Q: The target is a head-tail joining protein from an unclassified Sphingobium, possibly just one domain of it.

Target sequence: MRPDEEAALADIRAAFSETVIYTGAGLASKPIPAVRMEDGAPAFQGAGSTLRKITFEIAQADLPSEPRKGDLLVSDGVECKVIDRTRRDDVAAWWLVVQA

Starting antibody Fv, numbered sequentially along each chain (H: heavy, L: light; target residues take no prefix): VH: DVQLQESGPSLVKPSQTLSLTCSVTGDSVTSEAWSWIRKFPGNRLEYMGYVNENGNSIYNPSLKSRISITRDTSKNQYYLDLNSVTTEDTATYYCANLLLEYWGQGTLVTVSA VL: DIVLTQSPATLSVTPGNSVSLSCRASQSVLYILHWYQQKSHESPRLLIKFANKRISGIPSRFSGSGSGTDFTLSINSVETEDFGMYFCQQNYNQQFTFGGGTKLEIK

A model of the two together, with the target as the first chain:
Amino acid sequence: MRPDEEAALADIRAAFSETVIYTGAGLASKPIPAVRMEDGAPAFQGAGSTLRKITFEIAQADLPSEPRKGDLLVSDGVECKVIDRTRRDDVAAWWLVVQA
Amino acid sequence: DVQLQESGPSLVKPSQTLSLTCSVTGDSVTSEAWSWIRKFPGNRLEYMGYVNENGNSIYNPSLKSRISITRDTSKNQYYLDLNSVTTEDTATYYCANLLLEYWGQGTLVTVSA
Amino acid sequence: DIVLTQSPATLSVTPGNSVSLSCRASQSVLYILHWYQQKSHESPRLLIKFANKRISGIPSRFSGSGSGTDFTLSINSVETEDFGMYFCQQNYNQQFTFGGGTKLEIK
Repeated sequence: MRPDEEAALADIRAAFSETVIYTGAGLASKPIPAVRMEDGAPAFQGAGSTLRKITFEIAQADLPSEPRKGDLLVSDGVECKVIDRTRRDDVAAWWLVVQA
Repeated sequence: DVQLQESGPSLVKPSQTLSLTCSVTGDSVTSEAWSWIRKFPGNRLEYMGYVNENGNSIYNPSLKSRISITRDTSKNQYYLDLNSVTTEDTATYYCANLLLEYWGQGTLVTVSA
Repeated sequence: DIVLTQSPATLSVTPGNSVSLSCRASQSVLYILHWYQQKSHESPRLLIKFANKRISGIPSRFSGSGSGTDFTLSINSVETEDFGMYFCQQNYNQQFTFGGGTKLEIK
């Protein structure tokens, strides 16, 4: 990735990020920036419940090692578990699908 | 279910190394990070440190010169070594997972001449 | 270091009465504050995580509140099995510290 592309990505992440509390990948309840990316309508699971599929983008530099399924991500006080992850080397990030 | 069991000596002499083992059952020692905690006489708890899922250890700064936390994946165990102990290291020692959700039963270690 | 100060150090209560235990952090820990009970000769038991999330199996008479620097554990209608030590614990940003504890004893 070119230096000017890295700088632009950092600016975009800073503008759209929220702080999440991450446990896993070598971290212990560490506040890190994450960009929320929502894919669409909520997924329903069971009567009277709504299951939301949320994807967070987290810079590779903010995770010491590969995130794993079952890692804990807390967003706005809501405990989420990582259920899937995609390595995005083109943007130096991980895309983590989480479920509350 | 995950279970943790501390083992090691109950009496250690001053200036020696206190060495404890935590045996993990029901989970792999590589699947999460694992902690050591101690409770002094008088009910004061102290977090000692942890070994993370990558095998790297992080220590309470007050102990950093004397403490080592390691693991053995083939035995599914992790360890506490505390060097140069004094009577002030007399405590009940606990193993636990990183977020302190489940604990071993604890083992009392007395440091006495 | 983030220092957690618990008050009071000792709380004497008649069973059936309600109590509140205080924990104050020297700087903000957001909601990363947890409550433990420890009875004599037992390991600590997690009661409340993340300030107000009661652990499964913990009686509903236990509740937690607060954020930032000021936190409270409430016990409605204390039962005889509730006597013992109570600790707050924080692990914000990879630092782990405990409060000094509150002893809950029968009046």

A: All structures and binding effects here are computed estimates, and none has been tested experimentally.

Q: The first variant is H:Glu53Tyr/L:Phe50Thr/L:Gln94Trp. H:Glu53, in CDR-H2, hydrogen-bonds to the backbone of Ala25 and Gly26. L:Phe50, in CDR-L2, rests on Val74 and Glu79, and L:Gln94, in CDR-L3, hydrogen-bonds to the Ala28 backbone. Does this leave binding intact?

A: No, it is predicted to impair binding severely, and no reliable complex emerges. Large rings may fit poorly against the target's Gly24–Lys30 loop, while threonine offers Val74 less cover. The starting design remains the running best.

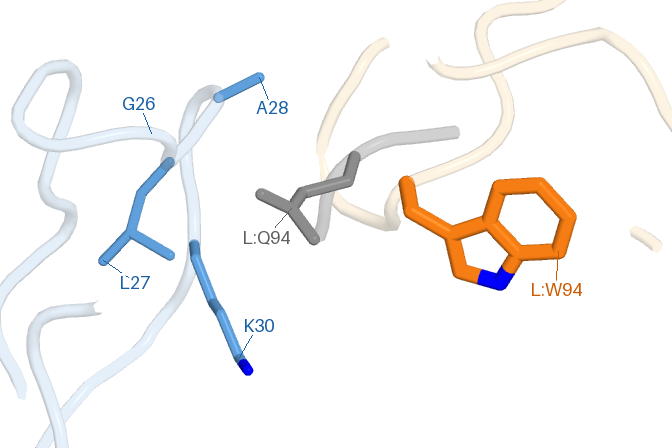
L:Gln94Trp overlaid on the earlier pose near Leu27, Ala28 and Lys30, with the old side chain gray, the new one orange and target residues blue. Only one of the repeated predictions is pictured each time, with dashes for its possible hydrogen bonds; the discussion ignores those that don't recur across predictions.

Q: In CDR-H3, H:Leu98 touches Ala28 and H:Leu99 touches Thr23. Rate H:Leu98Pro/H:Leu99Ala as a modification to binding.

A: Very harmful, most likely. The model cannot place this variant with confidence. Both substitutions remove hydrophobic bulk, and proline may also distort this short loop.

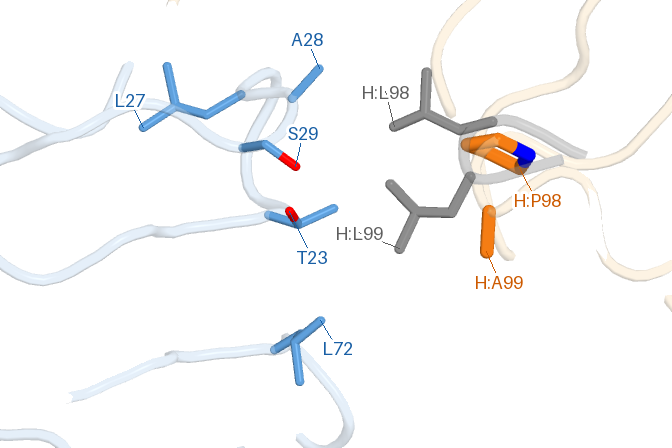
H:Leu98Pro/H:Leu99Ala overlaid on the earlier pose near Thr23 and Ala28.

Q: H:Ser31, in CDR-H1, has no stable contact, while H:Asn54, in CDR-H2, hydrogen-bonds to Ser65. I'm worried H:Ser31Tyr/H:Asn54Trp might wreck binding. Should I be?

A: Yes, binding is predicted to worsen. The tryptophan lies against Ser65 and Arg68, and the tyrosine grazes Arg68. However, the Ser65 hydrogen bond disappears, as does one from the H:Thr30 backbone to Arg68. Added bulk seems a poor trade for these polar contacts.

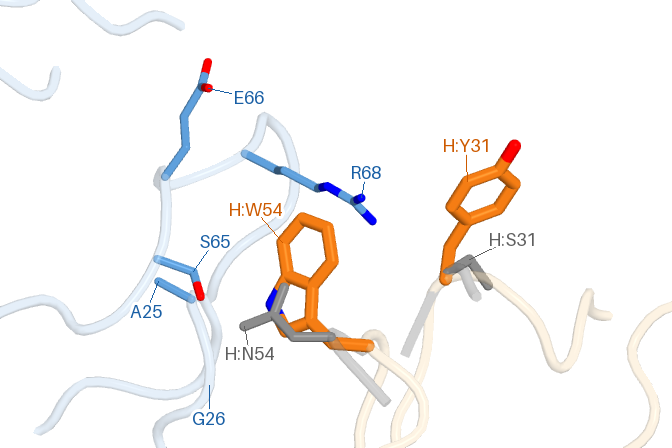
H:Ser31Tyr/H:Asn54Trp beside Ser65 and Arg68.

Q: L:Tyr31, in CDR-L1, contacts Ile21, Val74 and Gly77, and L:Asn91, in CDR-L3, hydrogen-bonds to Ser29. Does the L:Tyr31Met/L:Asn91Asp variant lose affinity?

A: No, it gains predicted affinity and becomes the running best. Methionine keeps the Val74 contact, and aspartate keeps the Ser29 bond. A charged acceptor might strengthen that bond, but neither substitution can be credited alone.

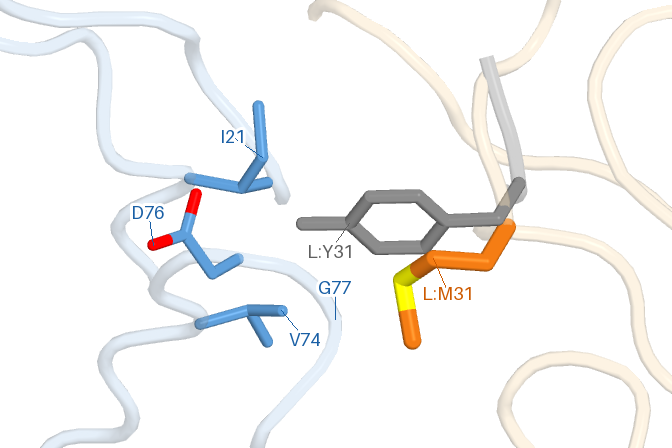
L:Tyr31Met with Ile21, Val74 and Gly77.

Q: H:Ser31 now brushes Arg68, H:Glu53 bonds to the Ala25 and Gly26 backbone, and L:Tyr92, in CDR-L3, covers Ile21 and Pro31. Choose one label for H:Ser31Gln/H:Glu53Lys/L:Tyr92Arg: beneficial, detrimental or neutral.

A: Detrimental, and heavily so in the prediction, which yields no trustworthy pose. Lysine cannot accept hydrogen bonds as glutamate does and brings positive charge near Arg68. Arginine may also be a poor replacement for a ring on nonpolar residues.

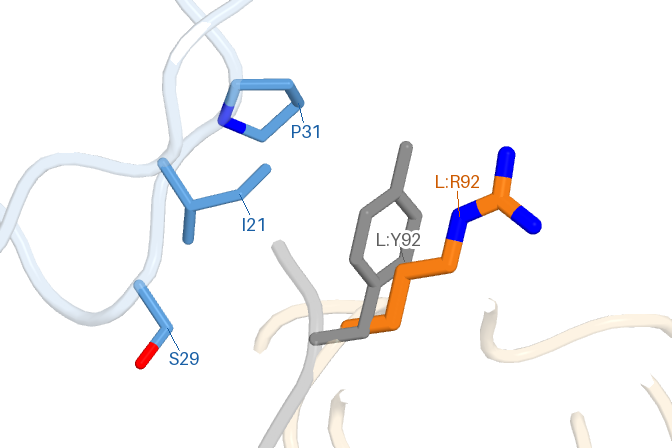
L:Tyr92Arg overlaid on the earlier pose near Ile21 and Pro31.

Q: L:Ile32, in CDR-L1, sits against Ile21. Does L:Ile32Val compromise binding relative to the running best?

A: No, it's a predicted improvement and is carried forward. Valine touches Ile21 too, so the contacts don't explain the gain. The shorter branched side chain may simply fit more comfortably.

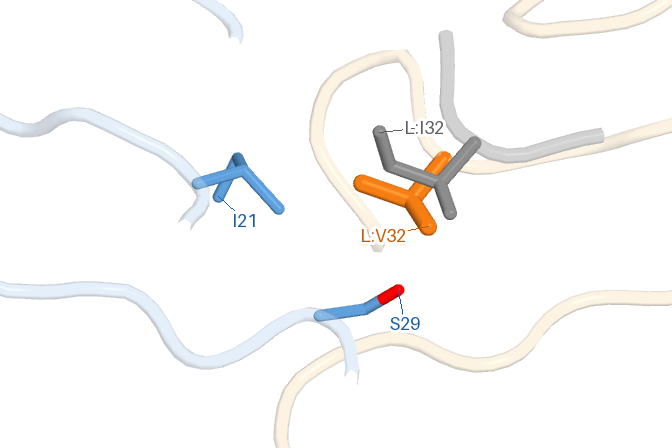
L:Ile32Val next to Ile21 and Ser29.

Q: L:Phe50 lies across Leu72, Val74 and Glu79. In CDR-L3, L:Gln94 contacts Ala28 and Lys30, and L:Phe96 meets Ala28. Does L:Phe50Asp/L:Gln94Thr/L:Phe96Tyr leave binding intact?

A: No, modeled binding deteriorates sharply, with no dependable pose. Aspartate would face the like-charged Glu79, threonine lacks glutamine's reach, and tyrosine might bury a hydroxyl by Ala28. Any of these could be responsible.

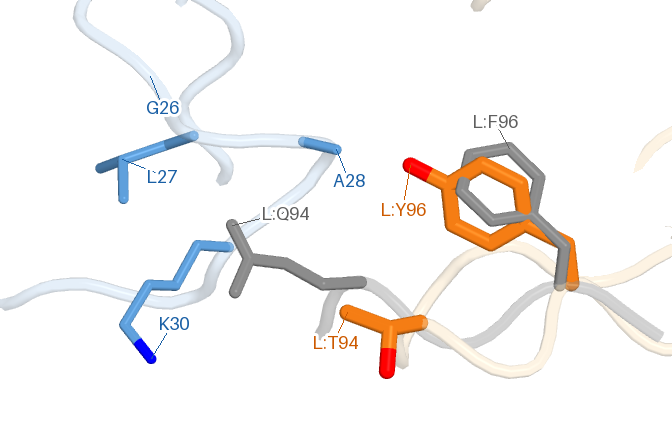
L:Gln94Thr/L:Phe96Tyr overlaid on the earlier pose near Ala28 and Lys30.

Q: In CDR-L1, L:Leu30 grazes Ile21, L:Met31 contacts Ile21 and Val74, and L:Val32 touches Ile21. How would you rate L:Leu30Ser/L:Met31Tyr/L:Val32Ile?

A: Harmful, most likely. Tyrosine contacts Val74 and Gly77, and isoleucine stays on Ile21, but serine finds no partner and L:Phe50 loses Leu72. Undoing the favorable valine substitution probably contributes, as may the thinner cover over Ile21.

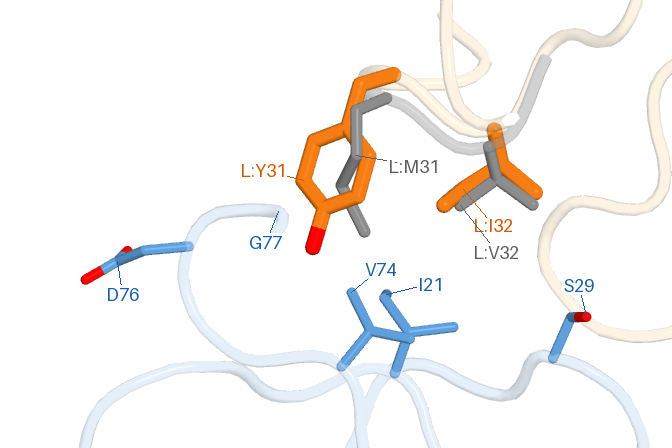
L:Met31Tyr/L:Val32Ile with Ile21, Val74 and Gly77.

Q: H:Tyr50, in CDR-H2, just reaches Ala28. In CDR-L3, L:Asn93 and L:Gln94 form backbone-to-backbone hydrogen bonds with Ser29 and Ala28, respectively. Should I worry about H:Tyr50Trp/L:Asn93Ile/L:Gln94Phe?

A: Yes, binding is predicted to worsen greatly, and the model settles on no convincing arrangement. Backbone pairing needs a close approach, which bulkier side chains could obstruct. Phenylalanine also has no amide to offer the target loop.

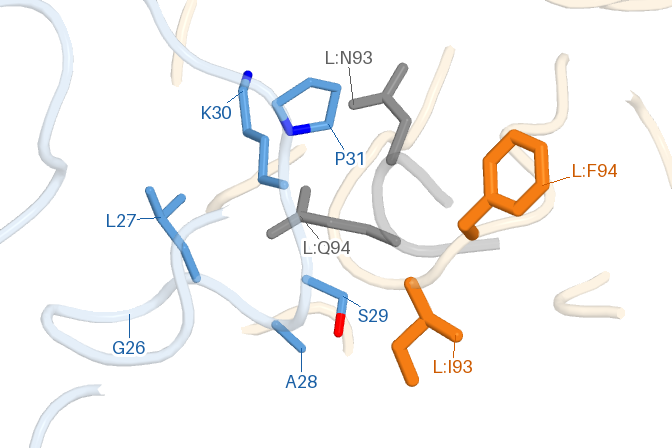
L:Asn93Ile/L:Gln94Phe with Ala28, Ser29, Lys30 and Pro31.

Q: H:Ala33, in CDR-H1, makes no lasting contact. L:Leu30 still grazes Ile21, and L:Met31 lies on Ile21 and Val74. Does H:Ala33Gly/L:Leu30Met/L:Met31Tyr lose affinity?

A: No, computed affinity rises, making this the running best. L:Met30 reaches both Thr19 and Ile21. L:Tyr31 spreads over Ile21, Val74, Asp76 and Gly77, hydrogen-bonding to the Val74 and Gly77 backbone, while the glycine stays clear of the target. Broader CDR-L1 packing is a plausible cause. Since the same tyrosine appeared in a poorer variant, its neighbors seem to matter.

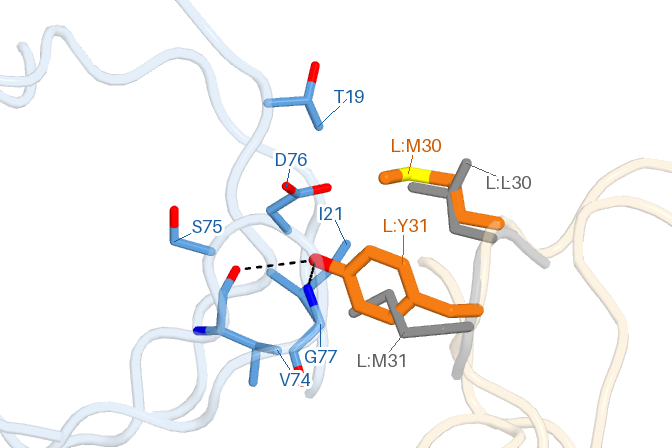
L:Leu30Met/L:Met31Tyr with Thr19, Ile21, Val74, Asp76 and Gly77.

Q: H:Gly33Leu/L:Met30Ala/L:Tyr31Ser changes those same positions: the noncontacting glycine, the methionine on Thr19 and Ile21, and the tyrosine spanning Ile21 to Gly77. Beneficial, detrimental or neutral?

A: Strongly detrimental, by prediction. None of the new residues holds a contact, and H:Glu53 slips off Gly24. Alanine and serine are probably too short to cover the target's strands, and leucine may crowd the binder's own loops.

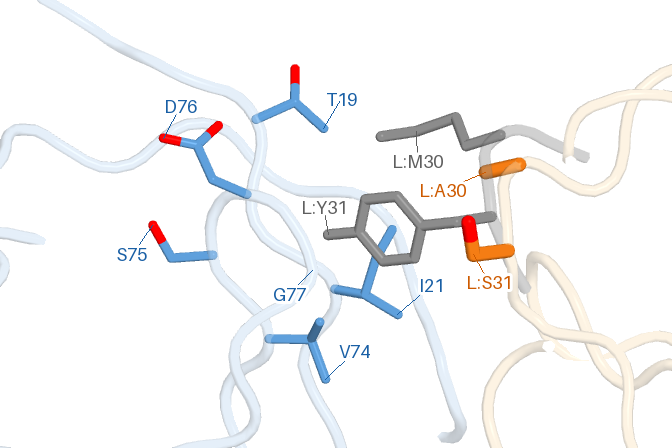
L:Met30Ala/L:Tyr31Ser with Thr19, Ile21, Val74 and Gly77.

Q: H:Glu53 touches Gly24 and Arg68 and bonds to the Ala25 and Gly26 backbone. Does H:Glu53Asn compromise binding relative to the running best?

A: No, it roughly matches it in the model, though it isn't adopted. Asparagine keeps the Gly24 contact and the Gly26 bond, giving up Ala25 and Arg68. Nearby H:Asn52 gains a bond to the Gly26 backbone, which may compensate. A negative charge seems optional here.

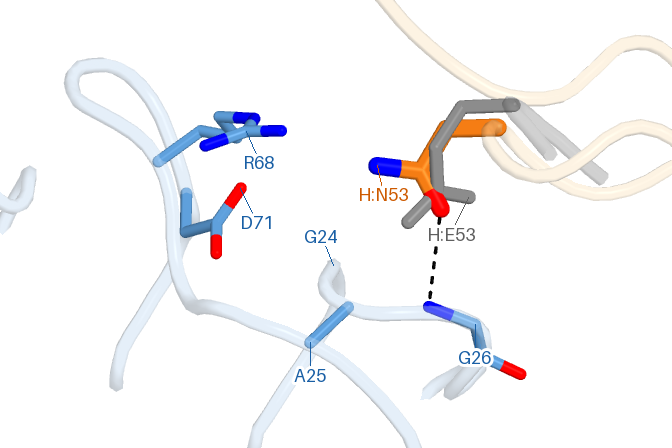
H:Glu53Asn with Gly24, Ala25, Gly26 and Arg68.

Q: H:Ser31 skims Arg68, and L:Tyr92 rests on Ile21 and Pro31. Does H:Ser31Gly/L:Tyr92Phe leave binding intact?

A: Yes, predicted binding is essentially untouched, and the running best stays. Glycine makes no contact, while phenylalanine keeps both Ile21 and Pro31. The ring apparently does the work without needing the hydroxyl.

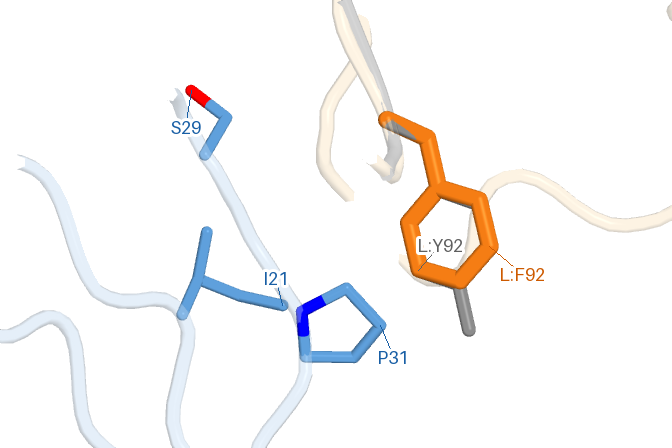
L:Tyr92Phe beside Ile21 and Pro31.

Q: L:Phe50 contacts Val74 and Glu79. Rate L:Phe50Met for its effect on binding.

A: Neutral, most likely, so phenylalanine stays. Methionine reaches the same residues, suggesting that a long, flexible side chain can stand in for the ring.

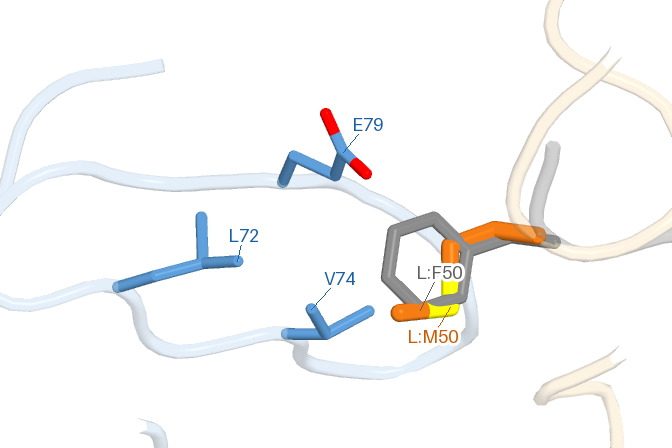
L:Phe50Met with Leu72, Val74 and Glu79.

Q: L:Phe50Arg puts a charge in place of that same ring on Val74 and Glu79. Should I fear for binding?

A: No, it seems to leave modeled binding alone, and it isn't kept. Arginine preserves both contacts and forms a salt bridge with Glu79. Meanwhile, the framework residue L:Lys49 loses its packing against Glu79, and L:Tyr31 loses Asp76. These changes may cancel out.

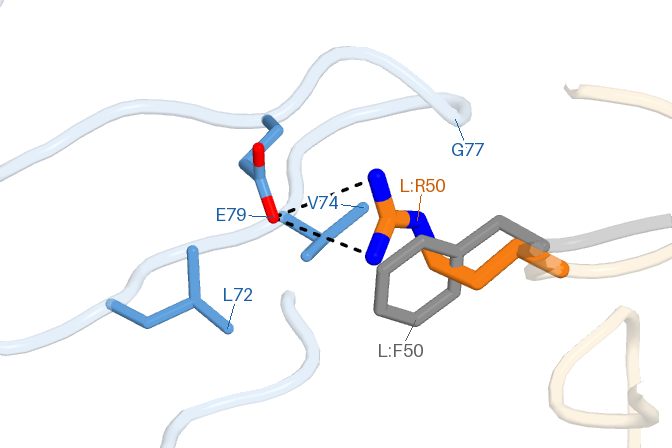
L:Phe50Arg with Val74, Gly77 and Glu79.

Q: L:Tyr31 covers Ile21, Val74, Asp76 and Gly77, with hydrogen bonds to the target backbone. Does the L:Tyr31Phe variant lose affinity?

A: No, predicted affinity is about the same, and tyrosine is retained. Phenylalanine covers the same residues without the hydrogen bonds. Those bonds may do little more than repay the cost of taking the hydroxyl out of water.

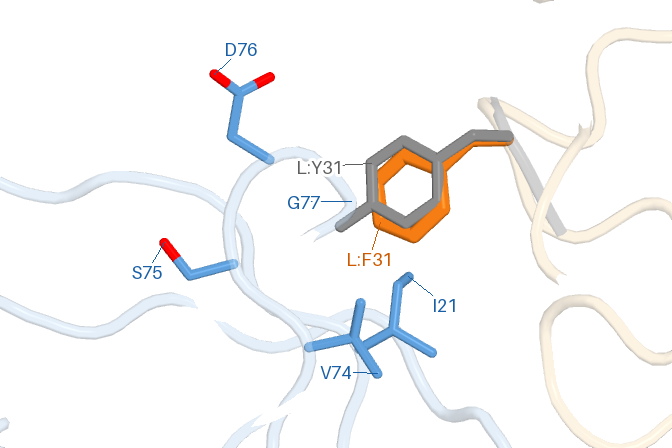
L:Tyr31Phe with Ile21, Val74, Asp76 and Gly77.

Q: H:Tyr50 now rests on Ala28, L:Tyr92 on Ile21 and Pro31, and L:Asn93 touches Pro31 while pairing with the Ser29 backbone. Which label fits H:Tyr50Ala/L:Tyr92Glu/L:Asn93Lys: beneficial, detrimental or neutral?

A: Detrimental, by a wide predicted margin, and the binding pose becomes uncertain. Removing the rings probably uncovers Ala28 and Ile21, while the new charges would sit beside nonpolar Pro31.

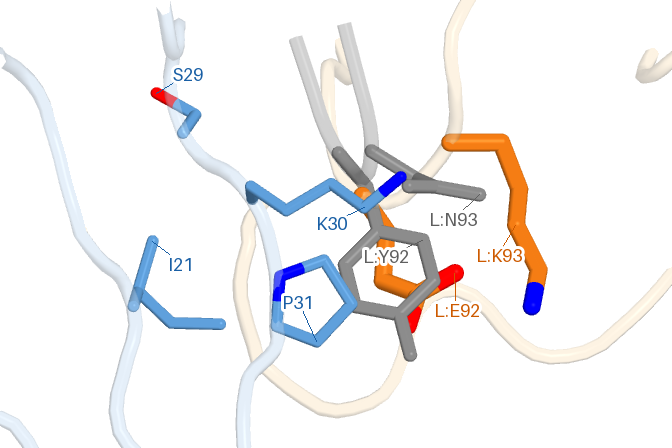
L:Tyr92Glu/L:Asn93Lys overlaid on the earlier pose near Ile21, Ser29 and Pro31.

Q: H:Asn54 bonds to Ser65, L:Tyr31 covers the patch around Val74, and L:Tyr92 contacts Ile21 and Pro31. Does H:Asn54Ile/L:Tyr31Lys/L:Tyr92Asn compromise binding relative to the running best?

A: Yes, it is expected to compromise it badly. Isoleucine only brushes Gly26 and Ser65, lysine finds no stable partner, and asparagine barely reaches Ser29 and Pro31. Putting a nonpolar residue at a polar site and polar residues on hydrophobic patches probably weakens each region.

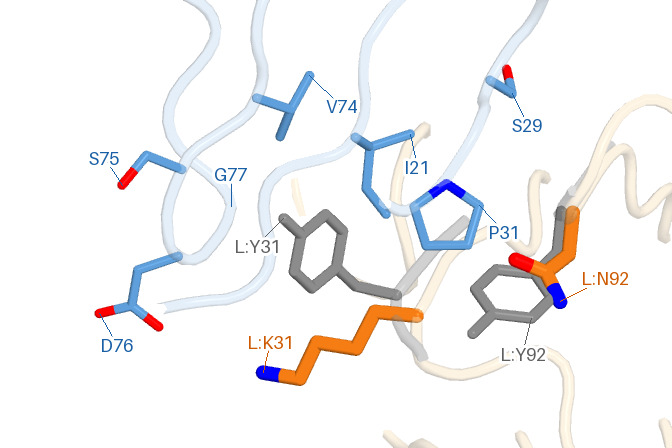
L:Tyr31Lys/L:Tyr92Asn with Ile21, Pro31, Val74 and Gly77.

Q: Which design is best overall?

A: The one carrying H:Ala33Gly/L:Leu30Met/L:Ile32Val/L:Asn91Asp, with L:Tyr31 back as it began. It is predicted to bind far better than the starting design, with a confidently modeled interface.

Its sequence: VH: DVQLQESGPSLVKPSQTLSLTCSVTGDSVTSEGWSWIRKFPGNRLEYMGYVNENGNSIYNPSLKSRISITRDTSKNQYYLDLNSVTTEDTATYYCANLLLEYWGQGTLVTVSA VL: DIVLTQSPATLSVTPGNSVSLSCRASQSVMYVLHWYQQKSHESPRLLIKFANKRISGIPSRFSGSGSGTDFTLSINSVETEDFGMYFCQQDYNQQFTFGGGTKLEIK

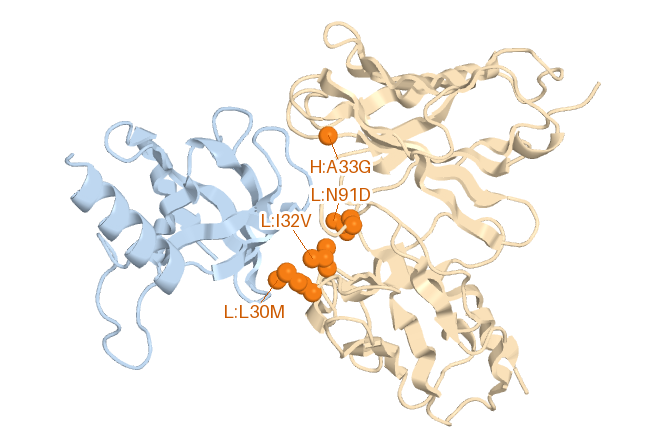
The whole final complex, with the target pale blue, the binder pale orange and side chains that differ from the start as orange spheres.

Q: What does this target want from a binder?

A: The predictions favor hydrophobic cover over Ile21, Pro31 and Val74. That means methionine at L:30, valine rather than isoleucine at L:32, and tyrosine or phenylalanine at L:31 and L:92, although methionine at L:31 also features in an improved variant. At L:50, phenylalanine, methionine and arginine all serve, beside a salt bridge from L:Lys49 to Glu79.

Along the Gly24–Lys30 loop, they favor a close fit with hydrogen bonds. L:Asn93 and L:Gln94 pair with the backbone, L:Asp91 bonds to Ser29, and glutamate or asparagine suits H:53. H:Tyr50, H:Leu98 and L:Phe96 surround Ala28, while H:Asn54 and the H:Thr30 backbone hold Ser65 and Arg68.

The predictions disfavor variants that add bulky rings at H:53, H:54 or L:94, shrink the CDR-H3 leucines, or put small or charged residues at L:30, L:31 or L:92. Like charges facing Arg68 or Glu79 also look risky. These warnings come from combined substitutions, so the blame on any one residue remains an inference.